Nanobody design against a Streptomyces AfsR/SARP family regulator

The target was an AfsR/SARP family transcriptional regulator from an unclassified Streptomyces, possibly a single domain of it.

Target sequence: MRYLILGVTEARDERGAALPLGGMRLRALLAALALRPGRAVPVTELVADVWADELPADATAALQALVGRLRRVLGKDALTSGPGGYRLVARPEDVDLYVFERLARQGGAELEADALADAARTLRNALAVLSREVVDG

Starting nanobody, numbered sequentially like the target: QVQLVETGGGLVQAGGSLRLSCATSGFLIRFARMGWYRQAPGKERELVASINFNGGTIYADSVKGRFTISRDNAKNTISLEMNSLKPDDTAVYYCNIDYYTPDYGDNWGQGTQVTVSS

Predicted structure:
């Protein structure tokens, strides 16, 4: 599973096909979880991330329903719940933001080392992440 | 290479107001959680307010309705507007950035003193 959060939030399966996330709240929840891949995020933080200035009357119940919807899209093993909140089962390399950041940092270091051919290749790969070029699966 | 510069602290009478500001830089800041913590003498450091990349906020119960955190992504700053200040708000206030990755970790400013007199 790949998570794209640098533009409109998307999840793509192993074949590169986009999964149906639907509305803005579900995309906000996925983005909030994907910012912390593999880490439990407290309910209070997720509620603030998803609803910001439009908090529902029963925020905990609304979040549980939204998590249930996200599980149906991603698969039941994509998310875990516990006393620390909710966790996306993912690594940083599954998230486009962290792939882009690593490539940009590597390209910058290669420029400082005057490794210009390497830097050009690395930064071109970073731009490919931004354009969402994917291997068709 | 994150630099955090807090400003806006000082001495104020109870019922008064202050505005703290924290300036920073860098690409990843737009995706970080940023916040204000405070530490009074003899107490542990506590969260006051935080804001995420989406504008979602968390406030400590003791400051809800009196403090407002805000973020300006164009200027790479966060602010804490503090109204109806009480002597119990006296503390050193710290700006914090959490980049969510282990490579960057947590980043803290030097702190700014807020003193609220009776």
């Amino acid at each position: 599973m790949r998570y794209l959060i640098l533009g409109v939030t998307e999840a793509r399966d192993e074949r590169g096909a986009a999964l149906p996330l639907g509305g803005m709240r579900l995309r906000a929840l996925l983005a909030a979880l994907a910012l912390r891949p593999g880490r439990a995020v407290p309910v209070t933080e997720l509620v603030a991330d998803v609803w910001a200035d439009e908090l529902p009357a029963d925020a905990t119940a609304a979040l549980q329903a939204l998590v249930g919807r996200l599980r149906r899209v991603l698969g039941k093993d994509a998310l875990t719940s516990g006393p620390g909140g909710y966790r996306l089962v993912a690594r940083p390399e599954d998230v486009d933001l962290y792939v882009f950041e690593r490539l940009a940092r590597q390209g910058g270091a290669e420029l400082e080392a005057d490794a210009l051919a390497d830097a050009a290749r690395t930064l071109r790969n970073a731009l490919a992440v931004l354009s969402r070029e994917v291997v068709d699966g | 290479q994150v630099q955090l510069v807090e400003t806006g602290g000082g001495l104020v009478q109870a019922g008064g107001s202050l505005r703290l500001s924290c300036a920073t830089s860098g690409f990843l800041i737009r995706f970080a959680r940023m916040g204000w913590y405070r530490q009074a003498p003899g107490k542990e450091r506590e969260l006051v307010a935080s804001i995420n990349f989406n504008g979602g906020t968390i406030y400590a119960d003791s400051v809800k309705g009196r403090f407002t955190i805000s973020r300006d992504n164009a200027k790479n700053t966060i602010s804490l507007e503090m109204n109806s200040l009480k002597p119990d708000d006296t503390a050193v206030y710290y700006c914090n950035i959490d980049y969510y990755t282990p490579d960057y970790g947590d980043n803290w400013g030097q702190g700014t003193q807020v003193t609220v007199s009776s």

Nothing was measured at the bench; all structures and effects on binding were computed.

Step 1. R33F decreased predicted binding. In CDR1, R33 had formed a salt bridge with target D49 and packed on E45, despite lying near the like-charged R36. The variant could not be placed reliably. Phenylalanine cannot pair with a carboxylate, so losing the bridge was a plausible cause.

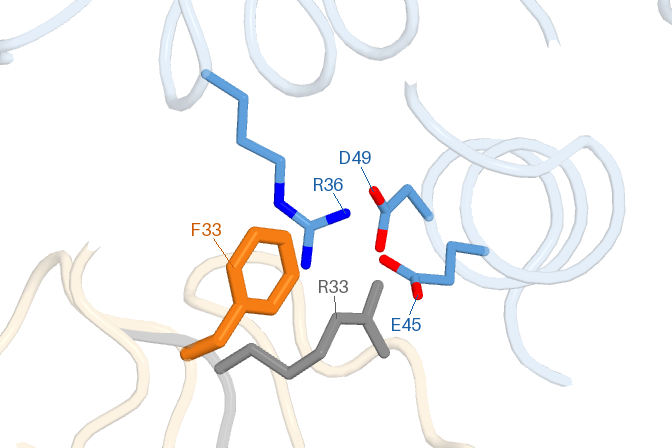
R33F near target R36, E45 and D49, with the old side chain gray, the new one orange and target residues blue. Throughout, dashed lines are the polar contacts of just the one model drawn; some don't hold up in repeat predictions, and the text doesn't count them.

Step 2. F27P with Y100R gave looser predicted binding than the working design. F27 in CDR1 had rested on target F100, and Y100 in CDR3 on target L35 and R36, its backbone hydrogen-bonding to R39. The new arrangement was uncertain. Either removing an aromatic contact or bringing positive charge near R36 could have been responsible.

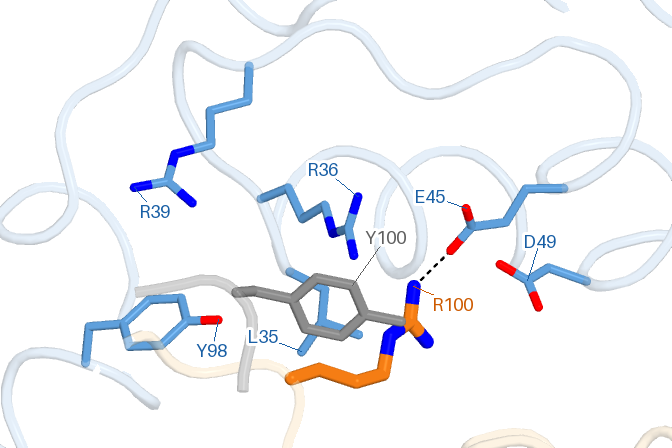
Y100R with target L35, R36 and R39.

Step 3. G55K with G56Q diminished modelled binding and left no dependable pose. Of these CDR2 glycines, only G56 had grazed the target, at A48 and A52. Contacts explained little, though the loop may have needed glycine's small size or backbone freedom.

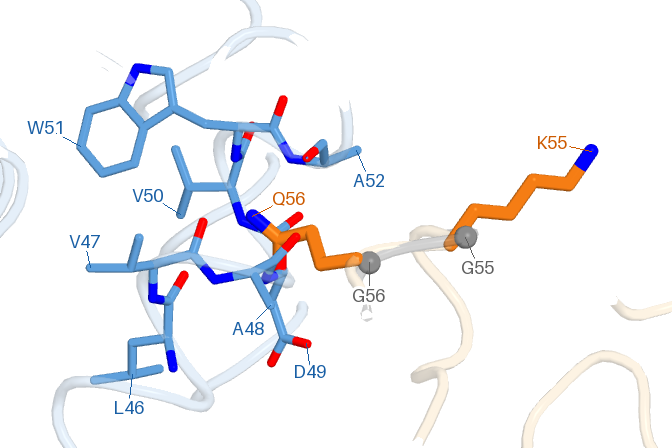
G55K and G56Q, overlaid on the earlier pose, near target A48, D49 and A52.

Step 4. For D98W, the prediction was a gain of affinity, and the change was kept. D98 in CDR3 had only brushed target R39, tryptophan made no stable contact, and binder L28 lost its packing on target E101. The contacts did not account for the gain.

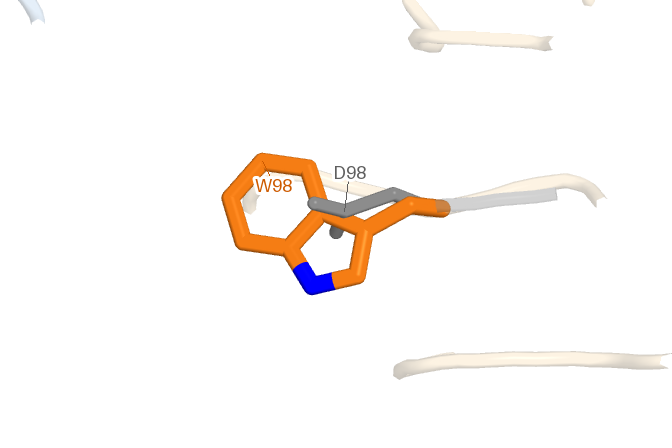
D98W, with the old binder overlaid on the new pose and no target residue near enough to draw.

Step 5. With F31L and F53W, predicted binding went down sharply. F31 in CDR1 had packed on target I5, L6, L35 and L97, and F53 in CDR2 on A31, A32, L35 and D49. No trustworthy complex emerged. Leucine may have underfilled this largely hydrophobic surface, or tryptophan crowded it.

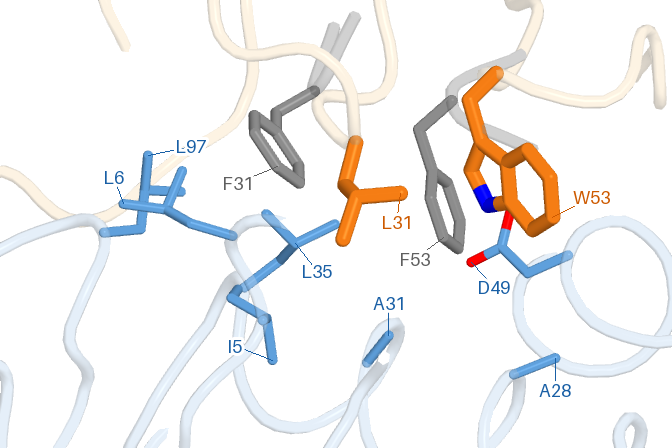
F31L and F53W with target I5, L6, A31, L35 and L97.

Step 6. T57H greatly decreased predicted binding. T57 in CDR2 had made only glancing contact with target D53, and the variant's position was unresolved. So small a contact did not explain so large a loss.

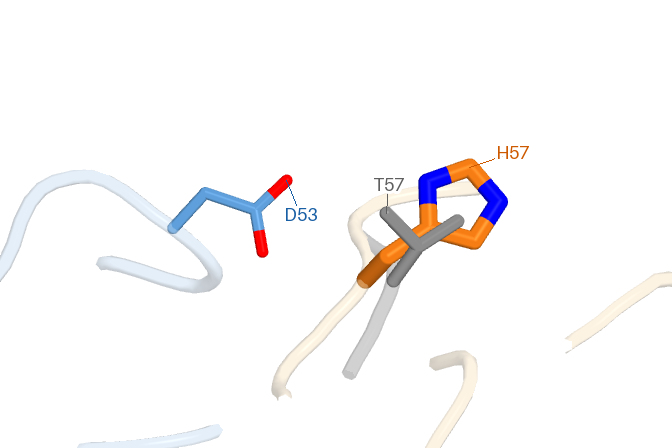
T57H beside target D53.

Step 7. M34S with Y99R produced tighter modelled binding, and both entered the working design. Position 34 in CDR1 had no lasting target contact before or after. In CDR3, Y99 had none either, but R99 formed a salt bridge with target E101. That charge pair was the likelier explanation, although neither change was tested alone.

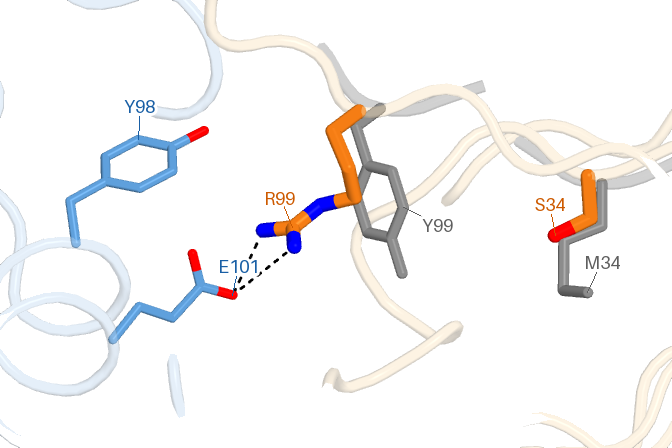
Y99R and M34S with target Y98 and E101.

Step 8. Judged against the working design, Y100D diminished predicted binding. Aspartate still touched target R36 and made a backbone hydrogen bond to R39, but it lost tyrosine's packing on L35 and sat near the acidic E45. Lost hydrophobic contact and charge repulsion probably outweighed a salt bridge gained between binder D103 and target R105.

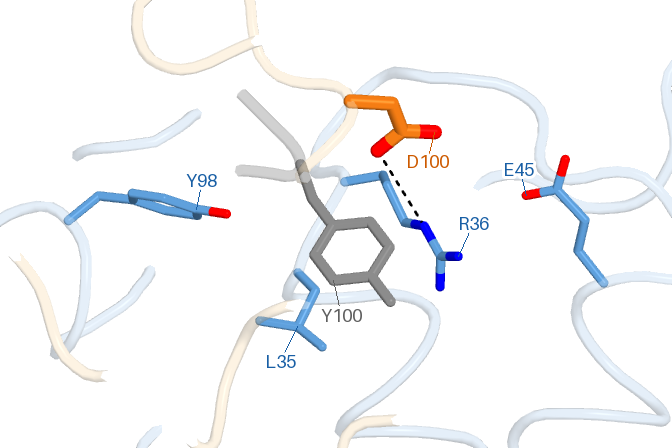
Y100D with target L35, R36 and E45.

Step 9. For R99G with Y104R, both in CDR3, the prediction was a loss of affinity. G99 gave up the bridge to target E101 and merely skimmed R36. R104, replacing a tyrosine with no consistent contact, scarcely reached E101. Binder Y100 left target R36 for L97 and E101. The missing bridge or this rearrangement may have caused the loss.

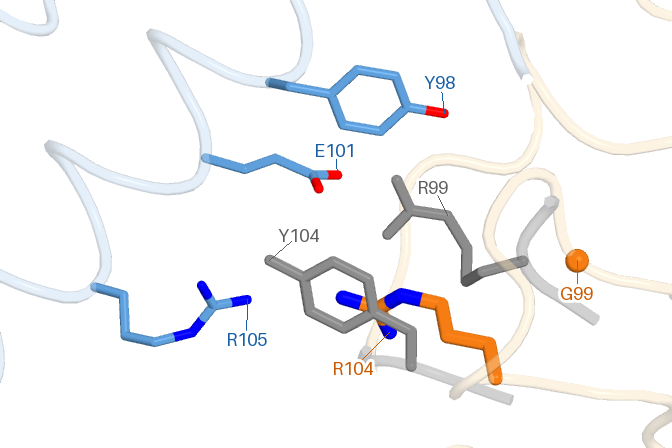
R99G and Y104R with target Y98, E101 and R105.

Step 10. With F53P and Y100K, modelled binding fell steeply, and no credible pose remained. The pair removed both F53's ring from target A31, A32, L35 and D49 and Y100's ring from L35 and R36. Proline offers less packing surface and lysine could repel R36, but their effects were not separated.

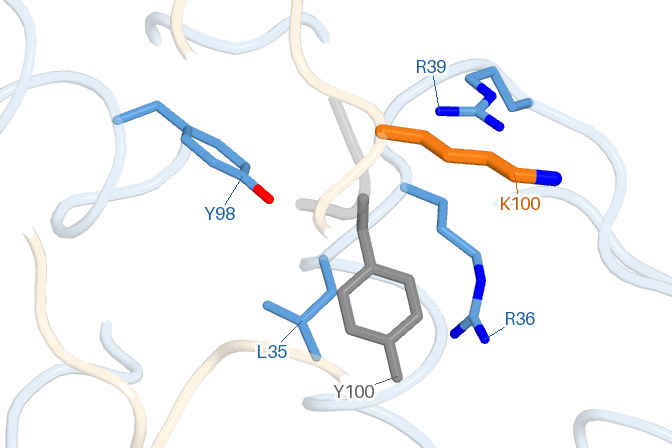
Y100K, overlaid on the earlier pose, with target L35, R36 and R39.

Step 11. T101Y increased predicted binding and was carried forward. Threonine at this CDR3 position had touched only target Y98, whereas tyrosine packed on P37, R39, P92 and Y98. A broad ring suits proline and aromatic surfaces, which probably explained the gain despite a lost hydrogen bond from binder R30 to the target L6 backbone.

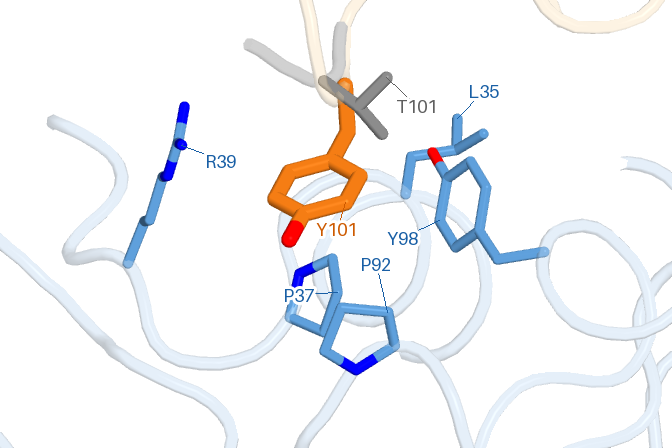
T101Y with target P37, R39, P92 and Y98.

Step 12. Y101V with Y104F loosened predicted binding. Valine retained only target Y98 from tyrosine's former partners. Y104, which by then packed on and hydrogen-bonded to target R39, became a phenylalanine lying against R105. Binder R33 gained a bridge to target E45, while R30 lost a hydrogen bond to the I5 backbone. Reduced packing at 101 was a likely contributor.

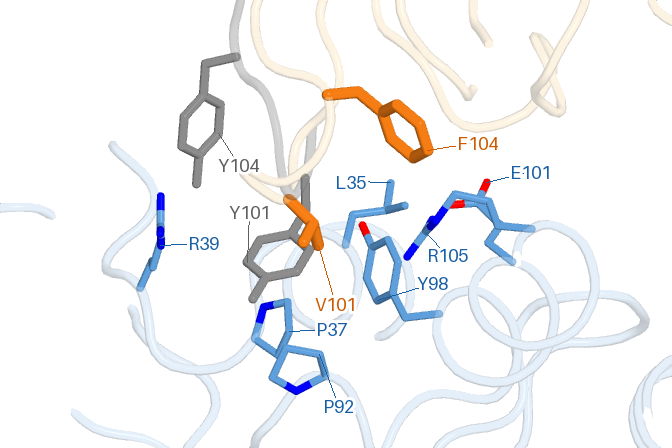
Y101V and Y104F with target P37, R39, P92, Y98 and R105.

Step 13. N54P with Y104M left modelled binding about the same, and neither was kept. In CDR2, proline replaced N54's hydrogen bond to the target D49 backbone with packing on D49. Methionine hardly met target R39, and binder R30 regained its bond to the L6 backbone. Both original side chains seemed replaceable, unless opposing effects had cancelled.

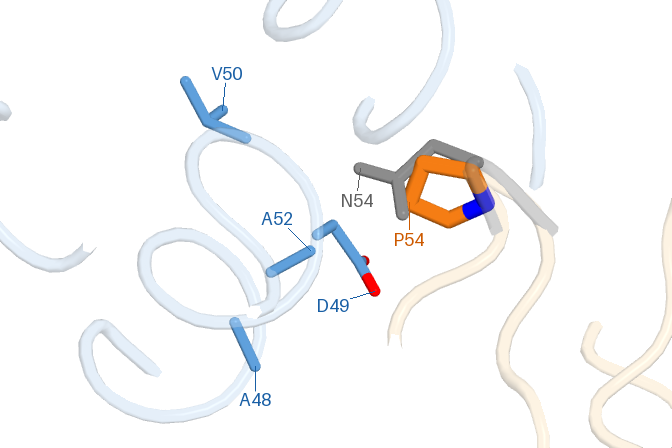
N54P with target A48, D49 and A52.

Step 14. For F31V with Y100F, a loss of affinity was predicted. Valine kept target L97 but lost I5, L6 and L35, while binder F100 preserved tyrosine's packing on L35 and R36. Binder N52 also lost its hydrogen bond to the target A48 backbone. The contacts pointed toward the smaller residue at 31, though that change was not isolated.

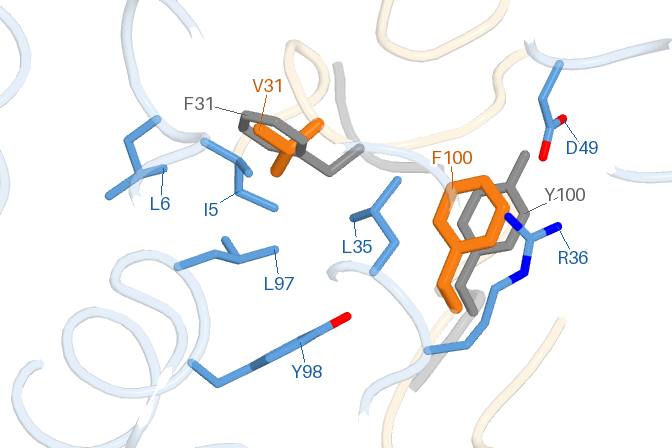
F31V and Y100F with target I5, L6, L35, R36 and L97.

Step 15. With Y101E, predicted binding went down. Glutamate touched target Y98 alone, giving up P37, R39 and P92, and formed no salt bridge with R39. Binder R99 no longer lay near the like-charged target R105, but this apparently did not compensate. The site seemed to reward a ring more than a negative charge.

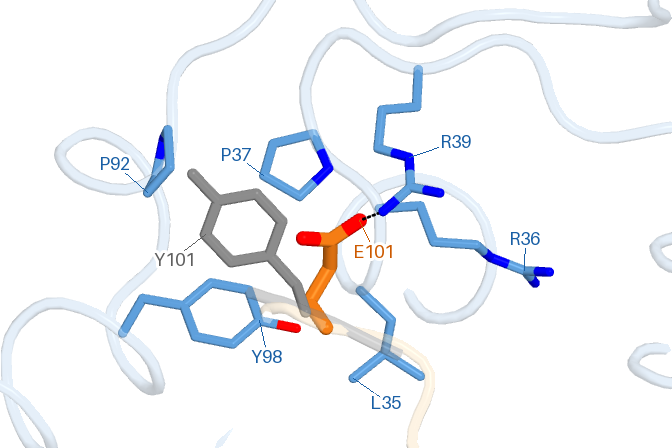
Y101E with target P37, R39, P92 and Y98.

Step 16. I29V made no clear difference to predicted binding and was not kept. Neither side chain at this CDR1 position held a target contact. Binder R30 and N52 lost hydrogen bonds to the backbones of target I5 and A48, respectively, at no evident cost.

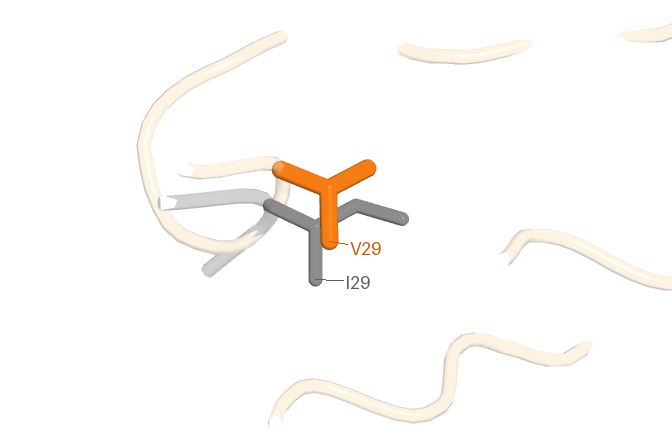
I29V, with no target residue near enough to draw.

Step 17. I29V with W98K produced tighter predicted binding, and both were kept. Neither position engaged the target steadily before or after, and binder R30 lost its bond to the target I5 backbone. Since I29V alone had been neutral, W98K probably supplied the gain, alone or through the combination. The contacts offered no mechanism.

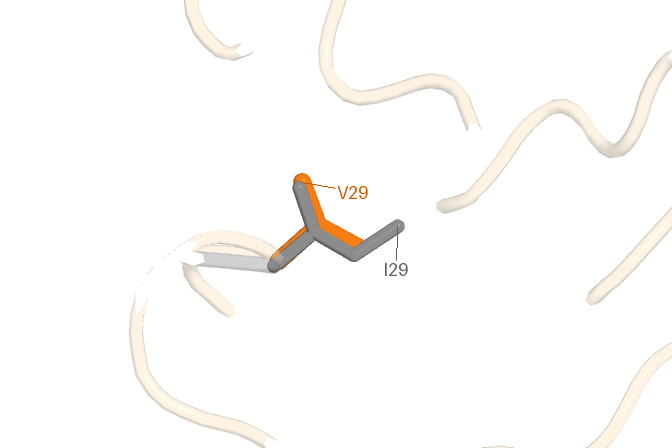
I29V, with no target residue within drawing range.

Step 18. N54D diminished modelled binding. N54 had packed on target A28 and hydrogen-bonded to the D49 backbone; aspartate only grazed A28. Binder L28 and F31 lost packing on target F100 and I5, respectively, while binder Y59 gained a backbone hydrogen bond to target D53. Since proline had been tolerated in step 13, negative charge near D49 was a likelier cause than the missing bond alone.

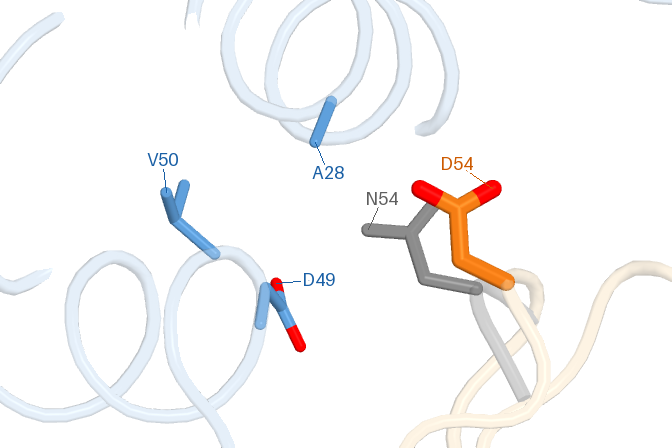
N54D with target A28, D49 and V50.

The best design was that of step 17, differing from the start by I29V, M34S, D98K, Y99R and T101Y. Its predicted binding was far better than the starting design's, with moderate confidence in the interface.

Final sequence: QVQLVETGGGLVQAGGSLRLSCATSGFLVRFARSGWYRQAPGKERELVASINFNGGTIYADSVKGRFTISRDNAKNTISLEMNSLKPDDTAVYYCNIKRYYPDYGDNWGQGTQVTVSS

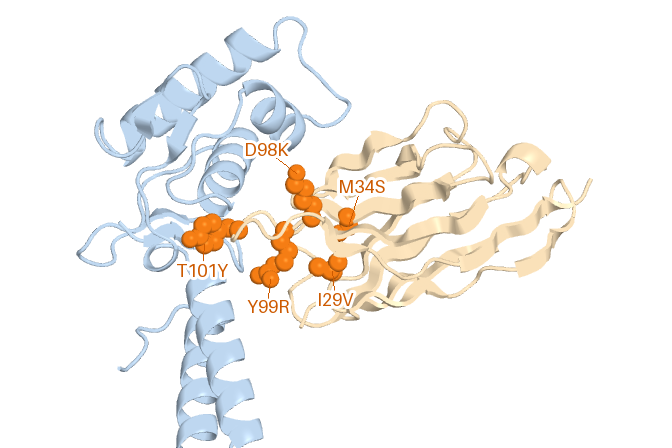
The final complex, with the target pale blue, the binder pale orange and the changed side chains as orange spheres.

Overall, the predictions favored aromatic rings on the target's nonpolar surfaces. Binder F31 covered target I5, L6, L35 and L97, and F53 covered A31, A32, L35 and D49, although both were changed only in pairs. Binder Y100 lay on target L35 and R36, and Y101 spanned P37, R39, P92 and Y98.

Around target D49, the predictions favored binder R33 for its salt bridge, N52 for hydrogen bonds to the target backbone and an uncharged residue at 54. They also favored lysine at binder 98, for unexplained reasons, and arginine at 99, although its bridge to target E101 was not among the final contacts. They disfavored acidic residues at binder 54, 100 and 101, histidine at 57, replacing both glycines at 55 and 56, and variants that exchanged the central rings for smaller or charged side chains.